Side-chain swaps in a nanobody against a HigB family toxin

The target is a type II toxin-antitoxin system HigB family toxin from Cytophagales: MKRIISKKTLIDFANKHASSKQVLELWYDDVKSAKWINFNDIIYDYPSADVLNNHRVCFNIGGNKFRLIATINFRFSTVRINFIGTHAEYDKIKNASTIEKY

The starting nanobody, numbered straight along its chain, is: QVQLVESGGGLAQAGGSLRLSCAASGRTFSTNIMAWFRQPPGKEREFVAAGRRSSGSTYYADSVKGRFTISRDNAKNTVYLQMNSLKPEDTAVYYCAASVSDRVRSPRTYQYWGQGTQVTVSS

The two are predicted to dock like this:
């Protein structure tokens, strides 16, 4: 993907959750190099991920420790991070398709 | 660190079966995925099967789906690959691998590798 918006969101989360740092760096680098053209490509690479409404995907990060919600624009090859949190924080979300938590 | 040791490779006839084992030791709780890869003669390493630790979910390459089964014994920290209906095309060095990542099928995302076990399937 050409752009991930934003790496700062991941850095800030990793500063609060040190165990997430390595796996988020791996996720960022992997997504940056990925050539996804549809959601099936994403699920092929990340089979535990869930496709949501509003062009969003929820990734499992570090097994079941963290959840990352991103909006995917395939036309512009852009990934926008809407949410990163612990599994427990994710479970409290009212609507994962509309959340804008960093 | 995680150390991985494969066993159970050998010679089989087409249509036969083999069971591979991968014993894991060290900080095994830090890994999310354990997988089998194989390298056929003169080819690149390719994905075979994987198991996710958190959910128990399993994933297979299309070429082995329905013939191979990955399983795990958590008490022994051991992953198995039951290979049934073997074909000459299954001839390869089979590698056990483990990853802290959540990506399943790319070998470059796996941090820990065994030394490999040879599987040879004759016609």
């Amino acid at each position: 993907m050409k752009r991930i918006i934003s790496k700062k969101t991941l850095i800030d989360f990793a500063n609060k959750h040190a165990s997430s740092k390595q796996v988020l760096e791996l996720w960022y680098d992997d997504v940056k190099s990925a050539k996804w053209i549809n959601f099936n490509d994403i699920i092929y690479d990340y089979p535990s991920a869930d496709v949501l409404n509003n062009h969003r995907v929820c990734f499992n990060i570090g097994g079941n420790k963290f959840r990352l919600i991103a909006t995917i624009n395939f036309r512009f090859s852009t990934v926008r991070i809407n949410f990163i949190g612990t599994h427990a924080e994710y479970d409290k979300i009212k609507n994962a398709s509309t959340i804008e938590k960093y | 660190q995680v150390q991985l040791v494969e066993s159970g490779g050998g010679l089989a006839q087409a249509g036969g079966s083999l069971r591979l084992s991968c014993a894991a030791s060290g900080r095994t709780f830090s890994t999310n995925i354990m997988a089998w890869f194989r390298q056929p003669p003169g080819k690149e390493r390719e994905f075979v099967a994987a198991g996710r630790r958190s959910s128990g979910s399993t994933y297979y390459a299309d070429s082995v789906k329905g013939r191979f089964t990955i399983s795990r014994d958590n008490a022994k920290n051991t992953v198995y690959l039951q290979m049934n209906s073997l074909k000459p095309e299954d001839t390869a060095v089979y590698y056990c691998a483990a990853s802290v990542s959540d990506r399943v099928r790319s070998p470059r995302t796996y941090q820990y590798w065994g030394q490999g076990t040879q599987v040879t399937v004759s016609s």

Every structure and change in binding here is a prediction, not a measurement.

Would Y59V+R105I strengthen the nanobody's grip? Its Y59, in the CDR2 loop, rests on target P47, while its R105, in CDR3, lies against target Y44 and hydrogen bonds to that residue's backbone.

Result: No, the predicted grip is far weaker. No reliable bound structure emerges, and the effects of the two swaps cannot be separated.

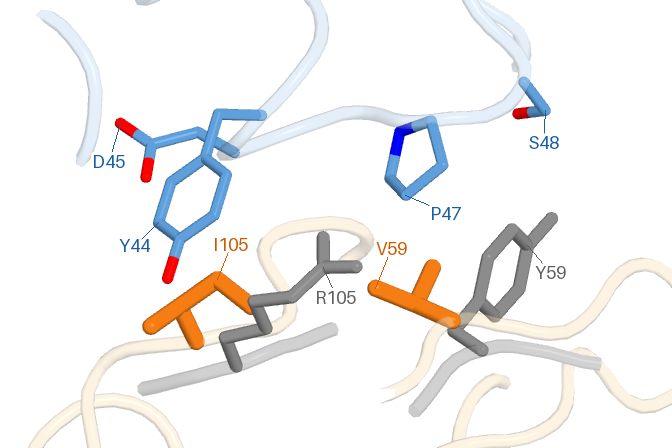
Y59V+R105I beside target Y44, D45, P47 and S48, with old side chains gray, new ones orange and target residues blue. Each close-up shows one of several predicted models, with close polar atoms joined by dashes; the text goes by what most predictions agree on, which may be fewer bonds.

What is the binding consequence of V100I? This CDR3 valine touches Q22 on a target helix.

Result: Predicted binding is enhanced, making this the best design so far. Isoleucine keeps that contact and also reaches target V23 and L26, so its extra carbon probably buries more hydrophobic surface.

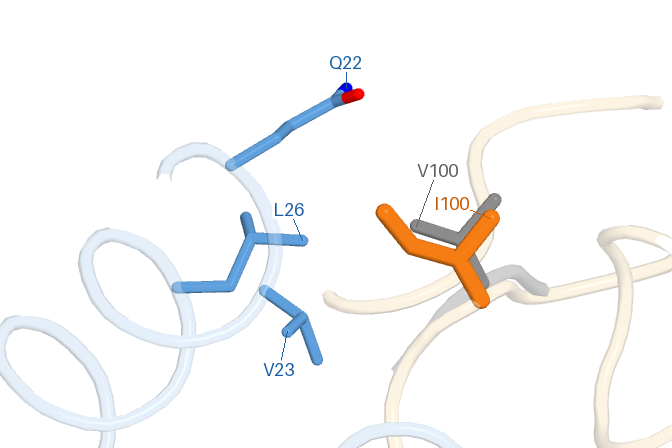
V100I with target Q22, V23 and L26.

What does T31I do to affinity? This CDR1 threonine has no consistent contact with the target.

Result: Predicted affinity holds steady, and the swap is dropped. Isoleucine finds no lasting partner either, so its added hydrophobic surface likely goes unused.

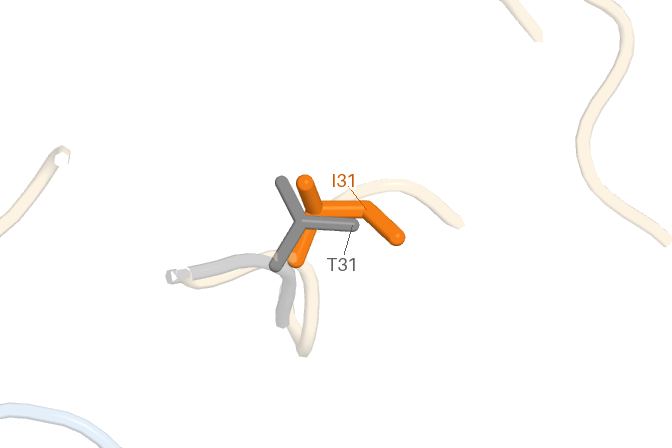
T31I, with no target residue near enough to draw.

Would T109S tighten the grip? The CDR3 threonine only grazes target D30.

Result: Yes, modelled binding strengthens, and the swap is kept. Serine also just brushes D30. Elsewhere, binder R52 regains a hydrogen bond to target S48 seen in the starting design, while binder I100 loses target V23. Removing a methyl group may let the loops settle differently.

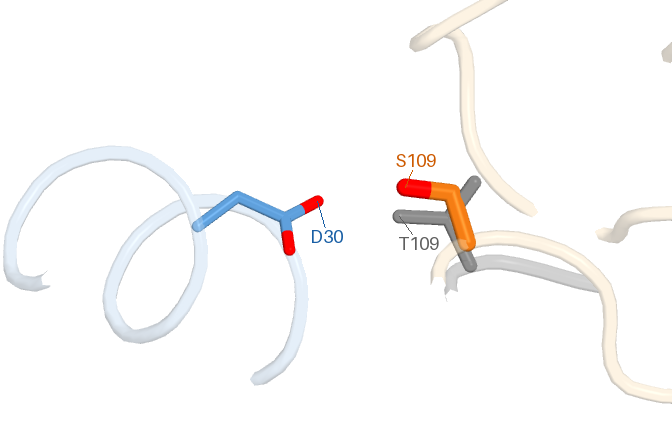
T109S next to target D30.

How does binding respond to N32Y? This CDR1 asparagine sits against G62 and G63 in a target loop.

Result: Predicted binding is greatly reduced, so N32 stays. Tyrosine makes no stable contact. Binder R52 trades its bond to target S48 for contact with G63, and binder D102 loses target N60, although binder I100 recovers target V23. The ring is probably too bulky to lie so close to the glycines.

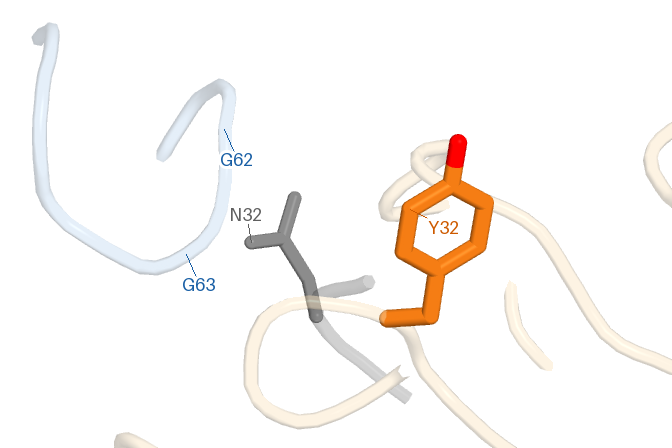
N32Y with target G62 and G63.

What does D102F do to affinity? This CDR3 aspartate touches target Y46, N60 and I61 and hydrogen bonds to the backbone of G62 and G63.

Result: It sharply lowers predicted affinity, leaving no dependable complex, and is discarded. Phenylalanine is larger and cannot make those hydrogen bonds, which likely makes it a poor fit.

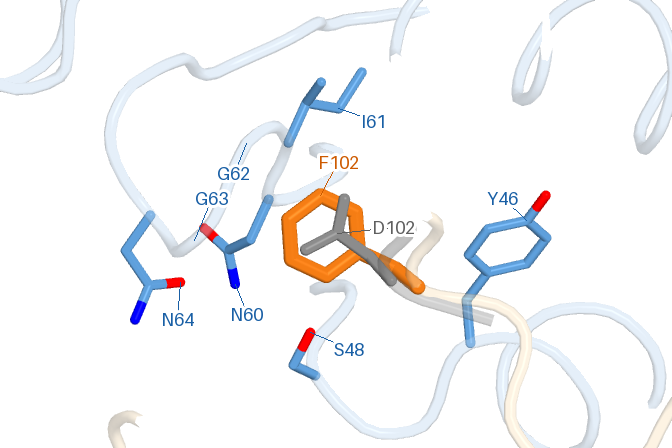
D102F among target Y46, S48, N60, I61, G62, G63 and N64.

Would M34I strengthen binding? This CDR1 methionine makes no regular contact with the toxin.

Result: No, computed binding stays roughly where it was, and M34 remains. Isoleucine does not engage the target either.

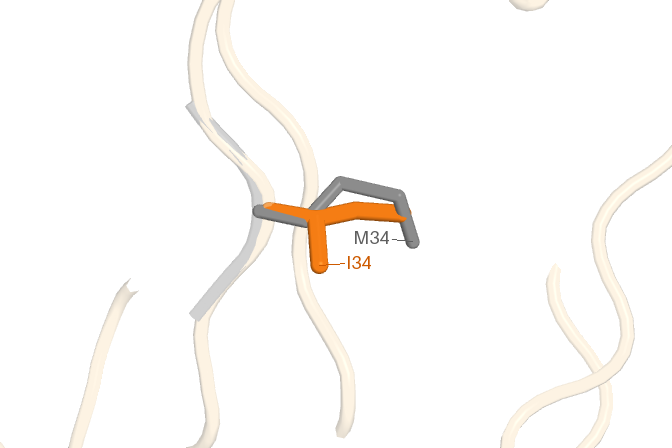
M34I, with no target residue in drawing range.

What is the consequence of N32S+R105K? Binder N32 lies on target G62 and G63, and binder R105 holds target Y44.

Result: Predicted binding is much reduced, with no convincing bound arrangement, and both swaps are dropped. Lysine keeps the charge and serine stays polar, so preserving broad chemical character at both sites seems insufficient.

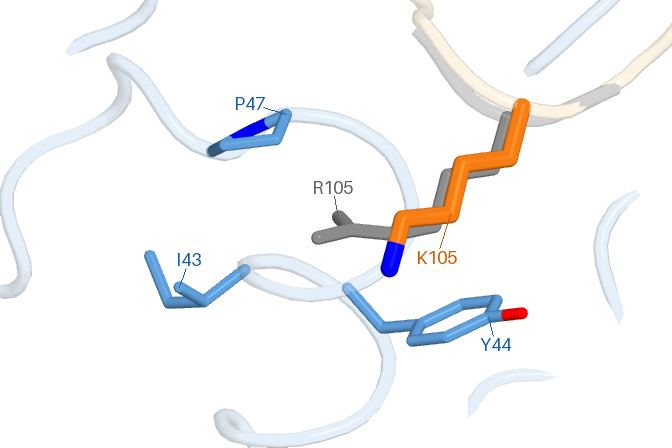
R105K near target I43, Y44 and P47.

What does N32H+R105L do to affinity? The same contacts are at stake, with the target's glycine pair and its Y44.

Result: Expected affinity falls steeply, and the pair is rejected. The nanobody cannot be placed reliably. Histidine may crowd the glycines, and leucine lacks arginine's reach and charge, but either swap could be responsible.

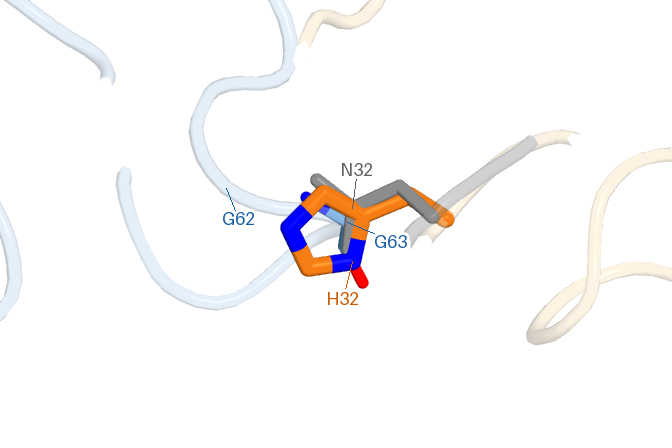
N32H beside target G62 and G63.

Would V104F+R105F improve the grip? In CDR3, V104 touches target P47 and makes a backbone-to-backbone hydrogen bond with target D45, beside the place where R105 meets target Y44.

Result: No, the modelled grip is far weaker, with no trustworthy structure, and neither swap is kept. Two adjacent rings may stop the backbones from coming close enough to pair.

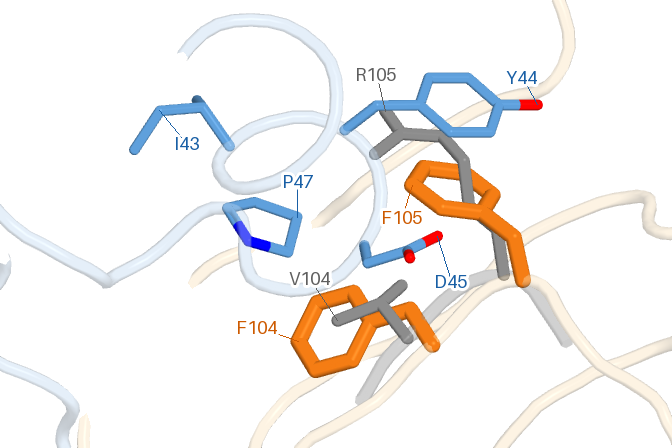
V104F+R105F with target I43, Y44, D45 and P47.

What does Y59F mean for binding? The binder's tyrosine leans on target P47.

Result: Predicted binding is reduced, so tyrosine stays. Phenylalanine still touches the proline. The missing hydroxyl appears to matter, though the contacts do not show why.

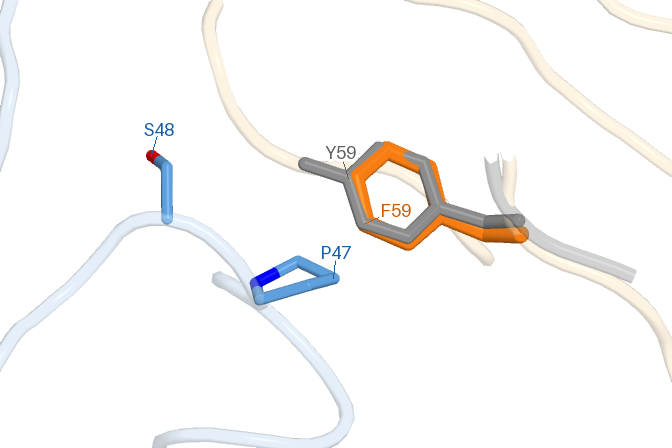
Y59F beside target P47 and S48.

What does F29L do to affinity? This CDR1 phenylalanine has no persistent partner on the target.

Result: Nothing meaningful is predicted, and the swap is set aside. The smaller leucine has no such partner either.

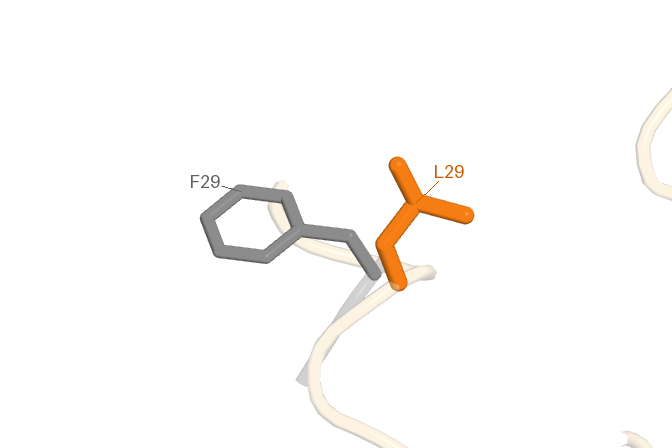
F29L, with no target residue close enough to show.

Would R105T alone strengthen the grip? The arginine rests on target Y44 and bonds to its backbone.

Result: No, predicted binding is much weaker, and arginine stays. Threonine keeps both contacts and adds a hydrogen bond to target D45. Binder S101 picks up target L26, while binder D102 loses target N60. These contacts hardly explain so large a drop, but losing a positive charge near the acidic D45 might.

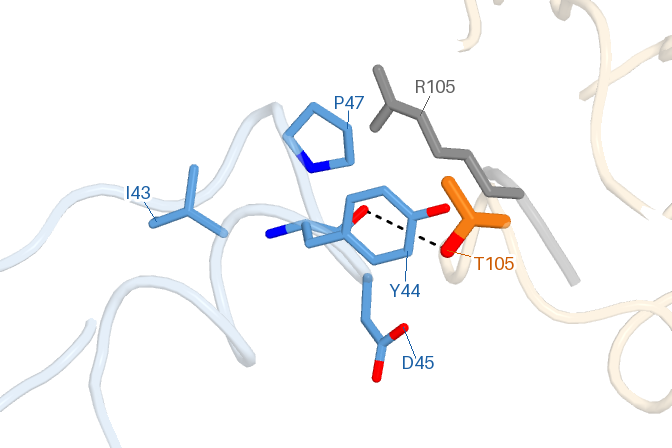
R105T with target I43, Y44, D45 and P47.

What is the binding consequence of I33L+S55D? Neither I33, in CDR1, nor S55, in CDR2, consistently touches the target.

Result: Computed binding is enhanced, and both swaps join V100I+T109S in the best design so far. Neither new residue makes a lasting contact. Binder I100 regains target V23, and binder D102 replaces R52 as the hydrogen-bond partner of target S48, losing target Y46 and N60. The benefit looks indirect and cannot be assigned to one swap.

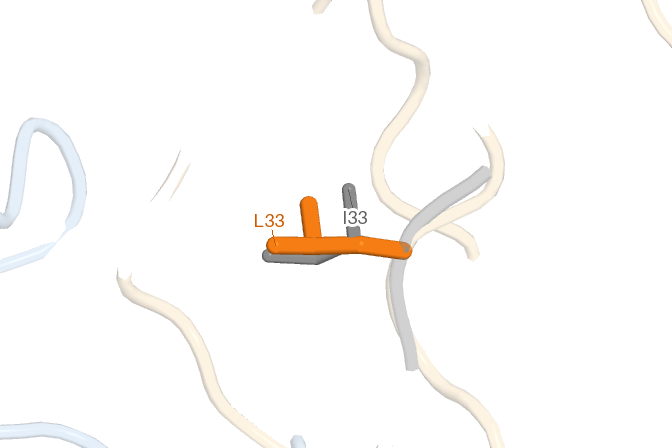
I33L, with no target residue near enough to appear.

What does F29D+S109N do to affinity? Binder F29 has no stable target contact, and binder S109 only skims target D30.

Result: It lowers predicted affinity greatly, and both swaps are dropped. Yet N109 hydrogen bonds to target D30, and binder D102 exchanges its bond to target S48 for contact with Y46 and bonds to the G62 and G63 backbone. A charge at position 29, which often packs inward in nanobodies, may unsettle CDR1, though neither swap is tested alone.

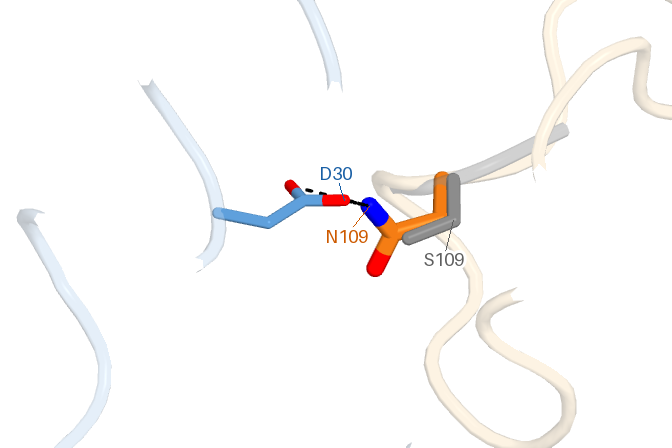
S109N beside target D30.

Would F29L+M34I strengthen the grip? Neither CDR1 residue holds the target, and each swap was about neutral on its own earlier.

Result: Yes, predicted binding strengthens, and both are carried forward. They still make no regular target contact, but binder R52 gains a hydrogen bond to the backbone of target G63. Internal repacking may reposition the loops. Because I33L+S55D is now present, the gain could depend on that background as well as on the pairing.

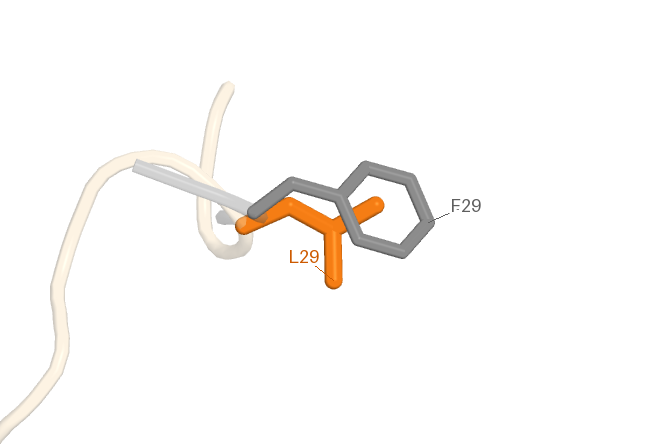
F29L, with no target residue within drawing distance.

How does binding respond to R52G+R105T? In CDR2, R52 touches target S48 and bonds to the G63 backbone, while binder R105 holds target Y44.

Result: Predicted binding is greatly reduced, and the pair is rejected. Threonine keeps the Y44 contacts, but glycine makes no stable ones. Binder N32 and S54 lose target G63, and binder I100 loses target V23. New contacts from binder S101 to target D30, and from binder D102 to target Y46 and I61, apparently do not compensate. R105T was already very costly alone, so the share due to R52G is unclear.

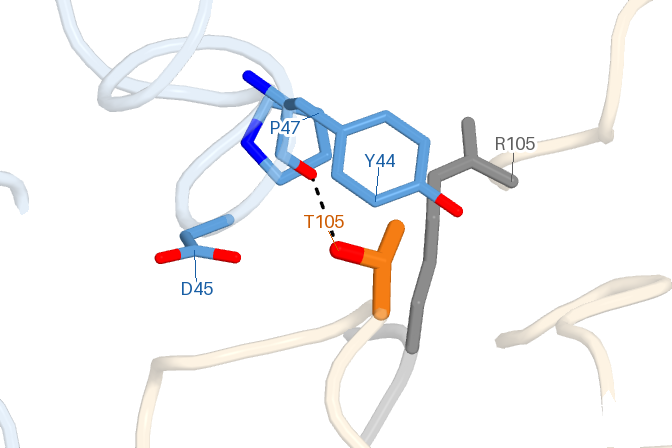
R105T near target Y44, D45 and P47.

The best design overall carries F29L+I33L+M34I+S55D+V100I+T109S. It has a confidently modelled interface and is predicted to bind far better than the start. Its sequence is: QVQLVESGGGLAQAGGSLRLSCAASGRTLSTNLIAWFRQPPGKEREFVAAGRRSDGSTYYADSVKGRFTISRDNAKNTVYLQMNSLKPEDTAVYYCAASISDRVRSPRSYQYWGQGTQVTVSS

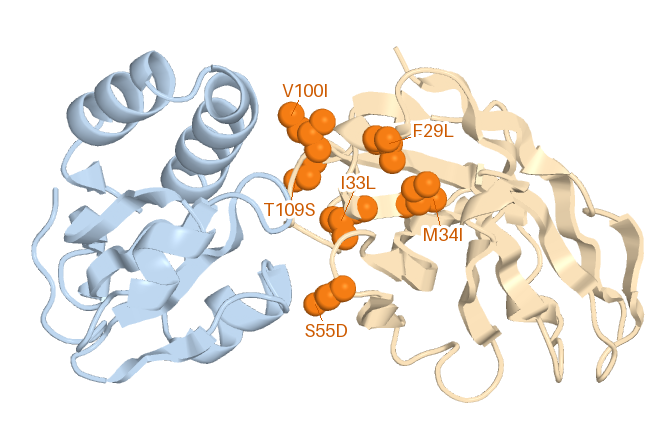
The whole final complex, with the target pale blue, the binder pale orange and side chains that differ from the start as orange spheres.

The predictions favor a binder whose CDR3 carries most of the interface. Isoleucine at 100 covers target Q22, V23 and L26, aspartate at 102 hydrogen bonds to target S48, and arginine at 103, never swapped, forms salt bridges with target D30 and D45. A compact valine at 104 pairs its backbone with target D45, and arginine at 105 holds target Y44. From the other loops, binder N32, R52 and S54 meet target G63, while tyrosine at 59 does better than phenylalanine against target P47.

The predictions disfavor aromatic rings at binder positions 32 and 102, and every design that replaces R105 fares far worse. Beyond V100I, they favor keeping the contacting side chains and making mostly conservative swaps around them, judged in combination, since an extra hydrogen bond alone does not guarantee better predicted binding.